Substitutions in a minibinder against a Rossellomorea marisflavi DUF664 protein

The binder covered a surface of the DUF664 domain-containing protein from Rossellomorea marisflavi where several helices met strand and loop residues, with aromatic and aliphatic side chains on one side and acidic ones on the other. All structures and binding effects described here were computed, and none was measured.

Target sequence: MIDYRITRKEGFDHKIGAMISMLEHTRSVTMEEVSGISREELEYMDDPGGNTIASLLMHIAAIEFVHQIISFEERELTEEEADIWGKALNLGNPANLHYQGLEVDEYLEALQRIRSVTVSSFSQLSDQWLDEERRWGNGVSYNFFYIWYHVMEDEINHRGQIRLLRRKYRERSN

Starting binder, 63 residues: MRRPLTRAELDRYAEEAFQKEYAARREELEANGEGDVEGILNFFELDYLAMRPLARKKVREAQ

The binder's second helix made nearly all the starting contacts, running from the target's Trp136 past Ile70 to Glu76 and Asp83. The starting design served as the first running best.

Mutant 1. I40A and L49N changed the second helix, where Ile40 had no persistent target contact and Leu49 only grazed the target's Glu76. Predicted affinity rose, and both substitutions entered the running best. The new residues touched no more than the old ones. Elsewhere, binder Arg60 gained a salt bridge to target Glu79, while binder Leu54 loosened from target Ala82 and Gly86. The contacts gave no clear cause for the gain.

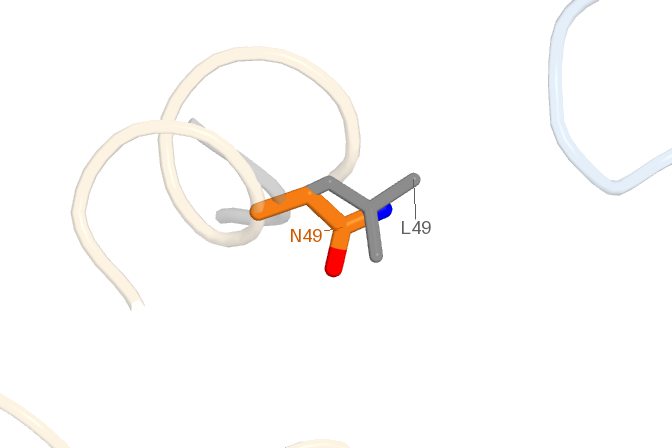
L49N, with no target residue near enough to draw; close-ups show old side chains in gray, new ones in orange and target residues in blue. Each close-up shows one of several predicted models, with close polar atoms joined by dashes; the description keeps to bonds found in a majority of the models.

Mutant 2. E45Q removed the charge from a glutamate that hydrogen-bonded to the backbone of the target's Gly137. The mutant ranked lower than the running best. Gln45 found no lasting partner, and binder Leu46 lost target Tyr142. A carboxylate probably suited this loop better than a neutral amide of similar size.

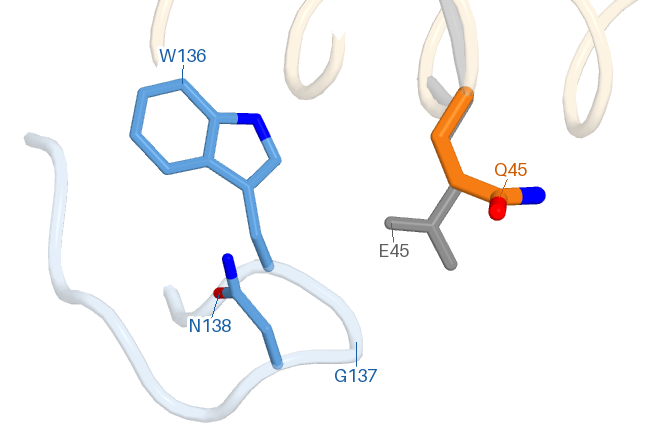
E45Q beside target Trp136, Gly137 and Asn138.

Mutant 3. E45K reversed the same charge, and A50E replaced an alanine that rested against the target's Ile70 and shared a backbone hydrogen bond with its Leu77. Predicted affinity fell sharply, and the binder could not be placed reliably. Lysine beside the loop or a carboxylate against isoleucine might each have been responsible.

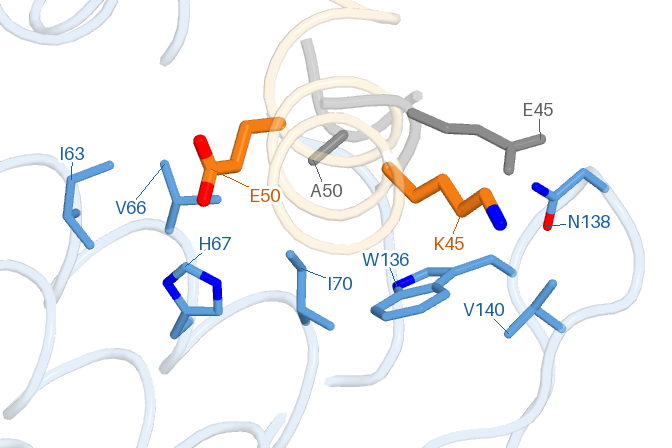
A50E and E45K, with target residues including His67, Ile70, Trp136 and Asn138.

Mutant 4. N42W and R56N were combined. Asn42 had lain against the target's Trp136 and hydrogen-bonded to its Asn138, while Arg56 formed a salt bridge with its Glu76. The pair ranked far lower, with no dependable binding arrangement. Polar links at opposite ends of the interface had been removed together, so their effects could not be separated.

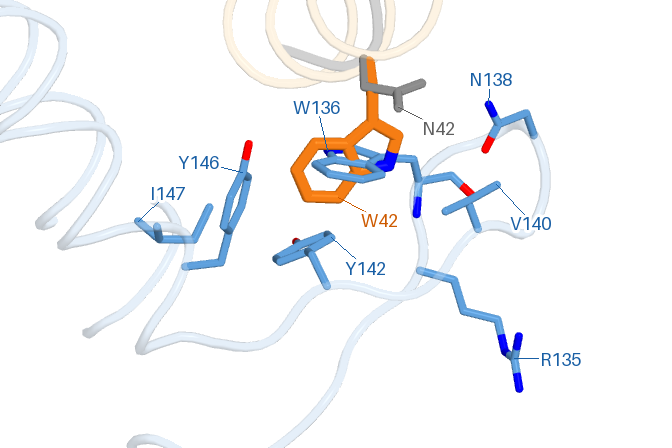
N42W laid onto the earlier design's pose, near target Trp136, Asn138 and Tyr142.

Mutant 5. L54F enlarged a leucine that now only brushed the target's Ala82, Gly86 and Asn90. The result was a large fall in predicted affinity. Phe54 did settle against Ala82 and Gly86, but binder Glu45 lost its bond to target Gly137, and binder Leu46 lost target Tyr142. The rigid ring may have shifted the helix, buying local contact at the expense of the overall fit.

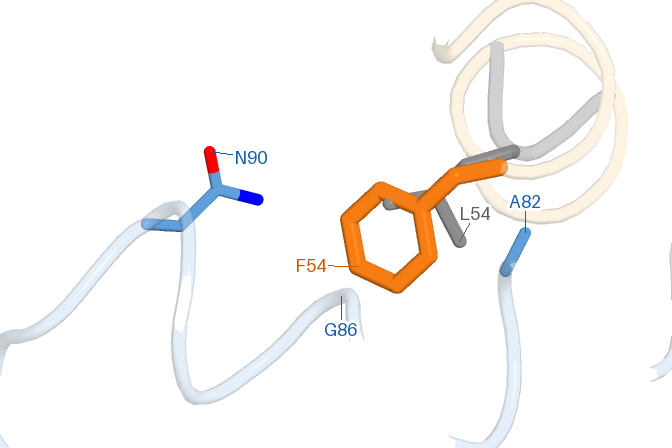
L54F facing target Ala82, Gly86 and Asn90.

Mutant 6. E45K alone replaced the glutamate bonded to the target's Gly137 backbone. It ranked far lower, and the modelled complex was unreliable. This substitution was therefore enough to account for mutant 3, leaving the effect of A50E unknown. The order of glutamate, then glutamine, then lysine suggested a preference for negative charge here.

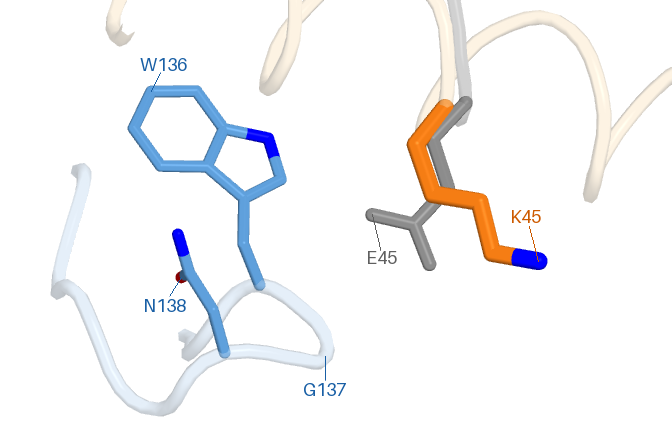
E45K near target Trp136, Gly137 and Asn138.

Mutant 7. F43Y added a hydroxyl to the ring nestled among the target's Trp136, Tyr146, Ile147 and His150. Predicted affinity dropped steeply. Tyr43 kept those neighbours and reached target His67, and binder Leu54 regained target Gly86, but binder Glu45 lost its backbone partner. Burying a hydroxyl without a good hydrogen bond is costly, which may have outweighed the added contact.

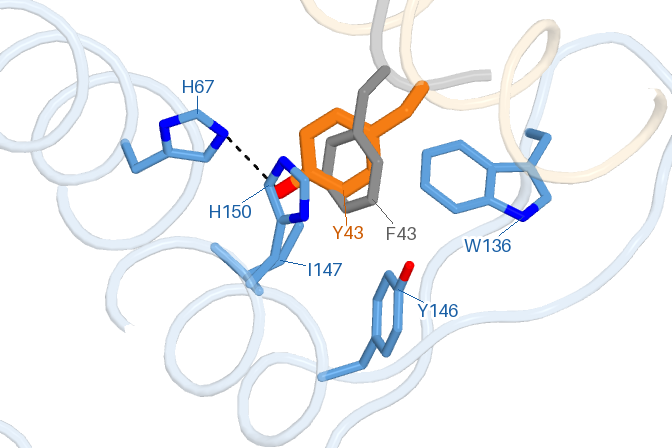
F43Y among target His67, Trp136, Tyr146, Ile147 and His150.

Mutant 8. N42F, on its own, replaced the asparagine that touched the target's Trp136 and bonded to its Asn138. This mutant ranked far below the running best and yielded no trustworthy placement. As with tryptophan in mutant 4, a bulky ring probably crowded the loop and could not reproduce the amide's hydrogen bonding.

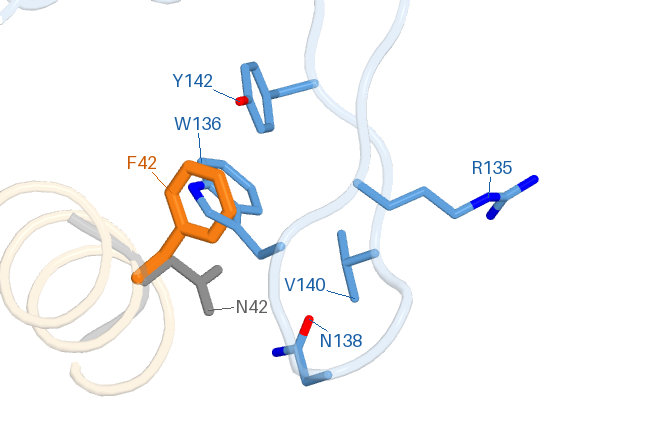
N42F laid onto the earlier design's pose, near target Arg135, Trp136 and Asn138.

Mutant 9. E45K was paired with R56Y, changing the binder's partners for target Gly137 and Glu76, respectively. Predicted affinity fell a long way, and the binder's position was again uncertain. Since E45K had done as much alone, little could be learned about Tyr56.

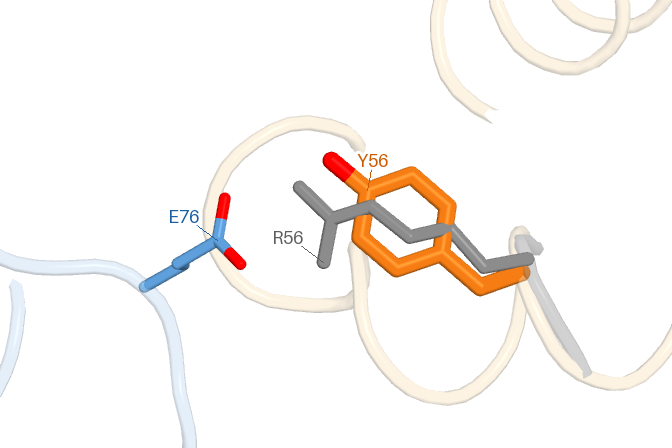
R56Y laid onto the earlier design's pose, beside target Glu76.

Mutant 10. D47Y replaced an aspartate hydrogen-bonded to the target's His67, and L54Q replaced the leucine loosely touching its Ala82, Gly86 and Asn90. The mutant ranked higher and became the running best. Tyr47 lay across target Ile63, Val66 and His67 and hydrogen-bonded to His150, while Gln54 bonded to target Asn90. Binder Leu46 and Ala50 lost contact with target Tyr142 and Ile70, respectively. Covering a nonpolar patch with a ring was a plausible benefit, although neither substitution was tested alone.

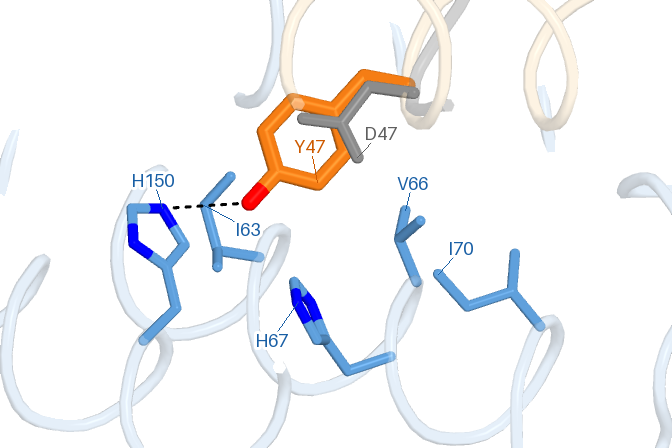
D47Y with target Ile63, Val66, His67, Ile70 and His150.

Mutant 11. Q19R changed a glutamine in the binder's first helix that made no sustained target contact. Predicted affinity rose, and the substitution was carried forward. Arg19 also stayed clear of the target, so the contacts did not explain the gain. The hydrogen bonds from binder Glu45 to target Gly137 and from binder Tyr47 to target His150 both disappeared, suggesting that neither was essential.

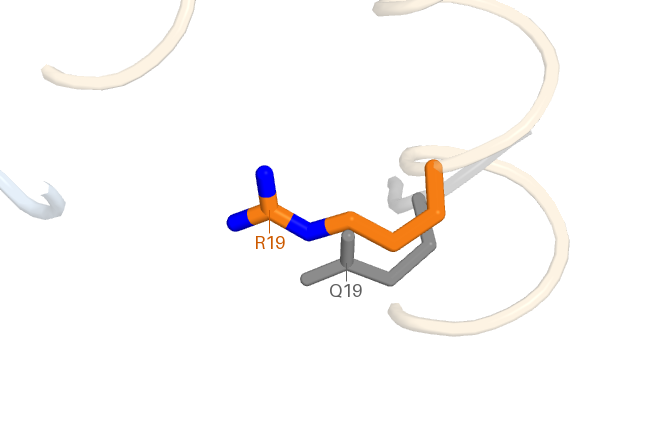
Q19R, with no target residue close enough to be drawn.

Mutant 12. P53L replaced a proline fitted against the target's Glu76, Thr78 and Glu79. The ranking dropped far below the running best, and no convincing complex emerged. Proline is compact and can bend a helix, so leucine may have crowded the target or altered the shape that the binder presented.

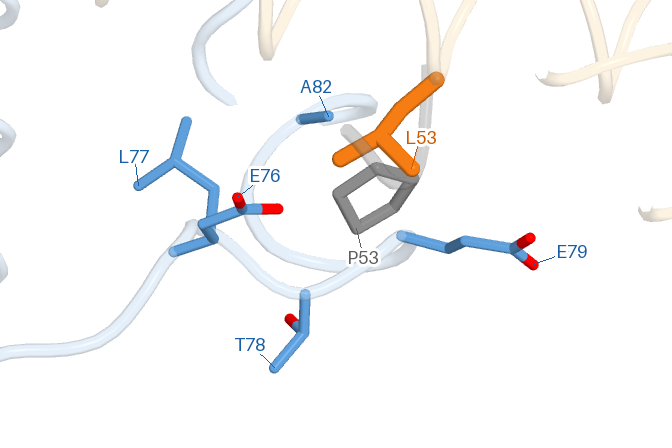
P53L beside target residues Glu76 through Glu79 and Ala82.

Mutant 13. L46Y and M51Y changed two nonpolar residues: Leu46 had contacted the target's Ile70 and Trp136, and Met51 its Leu77, Ala82 and Leu89. Predicted affinity fell markedly. Tyr46 kept Ile70 but traded Trp136 for target His67 and Ile147. Tyr51 kept the methionine's partners and added target Val66, Trp85 and Gly86, while binder Tyr47 reached Leu89. The wider contact may have come with crowding or buried hydroxyls, but neither substitution could be singled out.

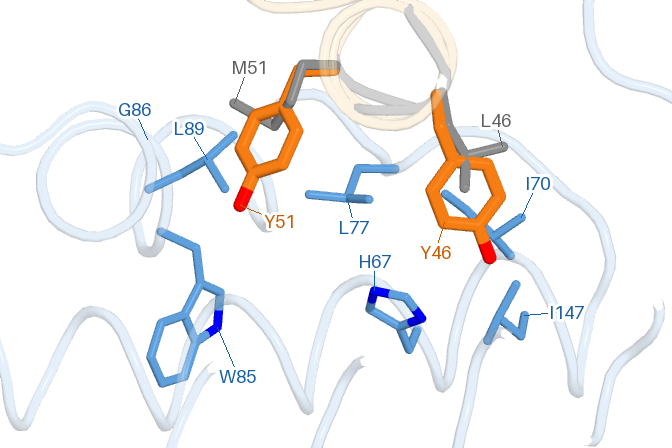
M51Y and L46Y, with target residues including Ile70, Leu77, Trp85, Leu89 and Ile147.

Mutant 14. Q54T shortened the side chain that hydrogen-bonded to the target's Asn90. Predicted affinity was essentially unchanged, and Gln54 was retained. Thr54 only skimmed target Ala82, and binder Pro53 lost target Glu76. The Asn90 bond thus seemed dispensable, which pointed indirectly to Tyr47 as a contributor in mutant 10.

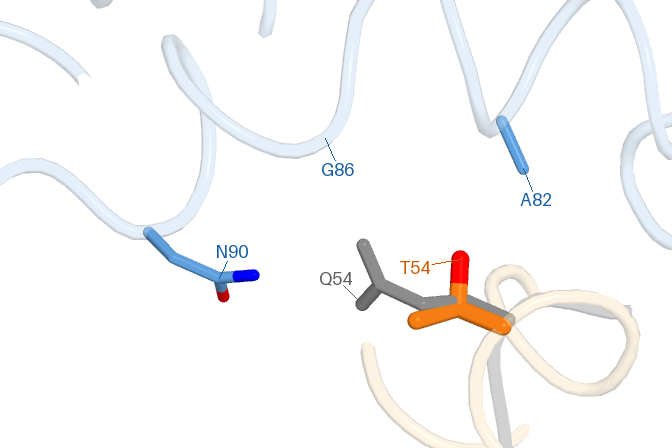
Q54T opposite target Ala82, Gly86 and Asn90.

Mutant 15. N42D and F43H altered the asparagine beside the target's Trp136 and Asn138 and the phenylalanine among its Trp136, Tyr146, Ile147 and His150. The pair ranked much lower, without a credible bound position. Aspartate lacks the amide's hydrogen-bond donor, and histidine is more polar than phenylalanine; either change could have weakened the predicted binding.

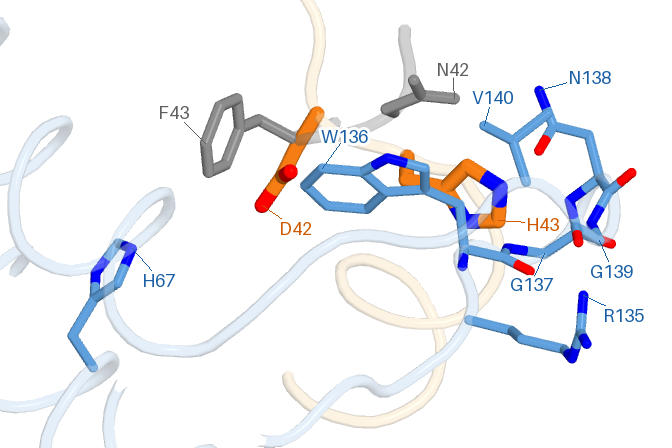
N42D and F43H laid onto the earlier design's pose, near target His67, Trp136 and Asn138.

Mutant 16. A50Y and M51G were made together. Ala50, again touching the target's Ile70, shared a backbone bond with its Leu77, while Met51 covered its Leu77, Ala82 and Leu89. A large loss of predicted affinity followed. Tyr50 preserved the alanine's contacts and added target Glu74 and Arg75, but Gly51 no longer engaged the target. Lost nonpolar contact, a helix destabilized by glycine or the bulk of tyrosine could all have contributed.

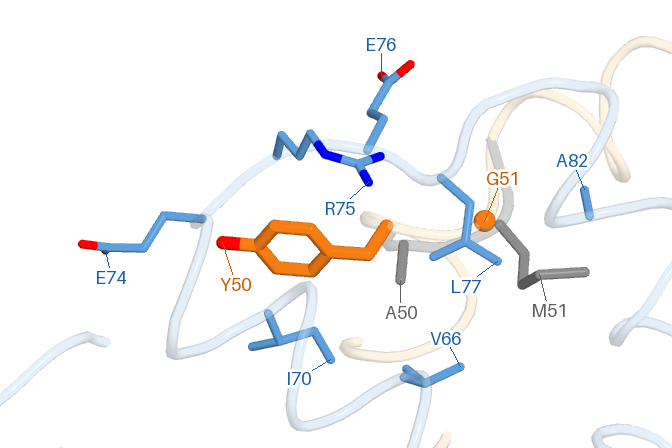
A50Y and M51G, with target residues including Ile70, Glu74, Arg75, Leu77 and Ala82.

Mutant 17. R56Y alone replaced the arginine paired with the target's Glu76. It ranked lower than the running best. Tyr56 made no stable target contact, and binder Pro53 also lost Glu76. The salt bridge appeared useful, although the binder stayed in place without it.

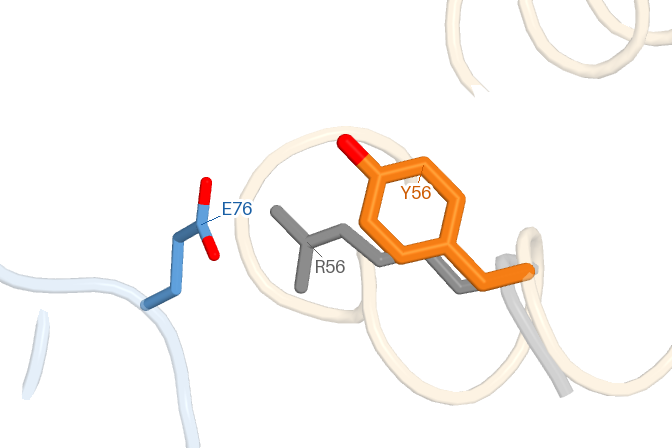
R56Y next to target Glu76.

The overall best was mutant 11, carrying Q19R, I40A, D47Y, L49N and L54Q. It ranked far higher than the starting design, and its interface was predicted with confidence.

Final binder: MRRPLTRAELDRYAEEAFRKEYAARREELEANGEGDVEGALNFFELYYNAMRPQARKKVREAQ

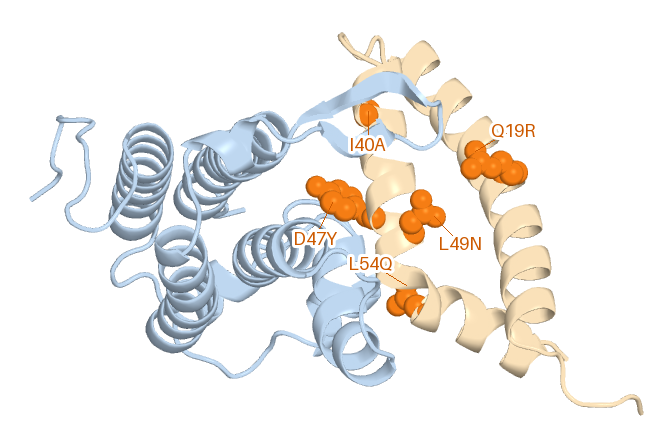
The final complex, with the target pale blue, the binder pale orange and side chains that differ from the start as orange spheres.

Against this target, the predictions favored one helix with a nonpolar core and polar contacts at either end. Binder Phe43 suited the pocket of target Trp136, Tyr146, Ile147 and His150, and a small amide at binder position 42 suited target Trp136 and Asn138. The best design placed aliphatic Leu46 and Met51 against target Ile70 and Leu89, respectively, and aromatic Tyr47 over target Ile63, Val66 and His67. Compact binder Ala50 and Pro53 fitted along the target loop around Leu77. Basic binder Arg56, Lys57 and Arg60 paired with target Glu76, Asp83 and Glu79, though of these only position 56 was varied. Glutamate was preferred at binder position 45, and position 54 accepted either glutamine or threonine.

The predictions argued against large rings at binder positions 42 and 54, a more polar ring at 43, lysine at 45, leucine at 53 and loss of the charge at 56. The paired changes at 46 and 51 and at 50 and 51 were also disfavored. Extra contact alone did not mean higher predicted affinity, and side chains that preserved the fit of the whole helix generally fared best.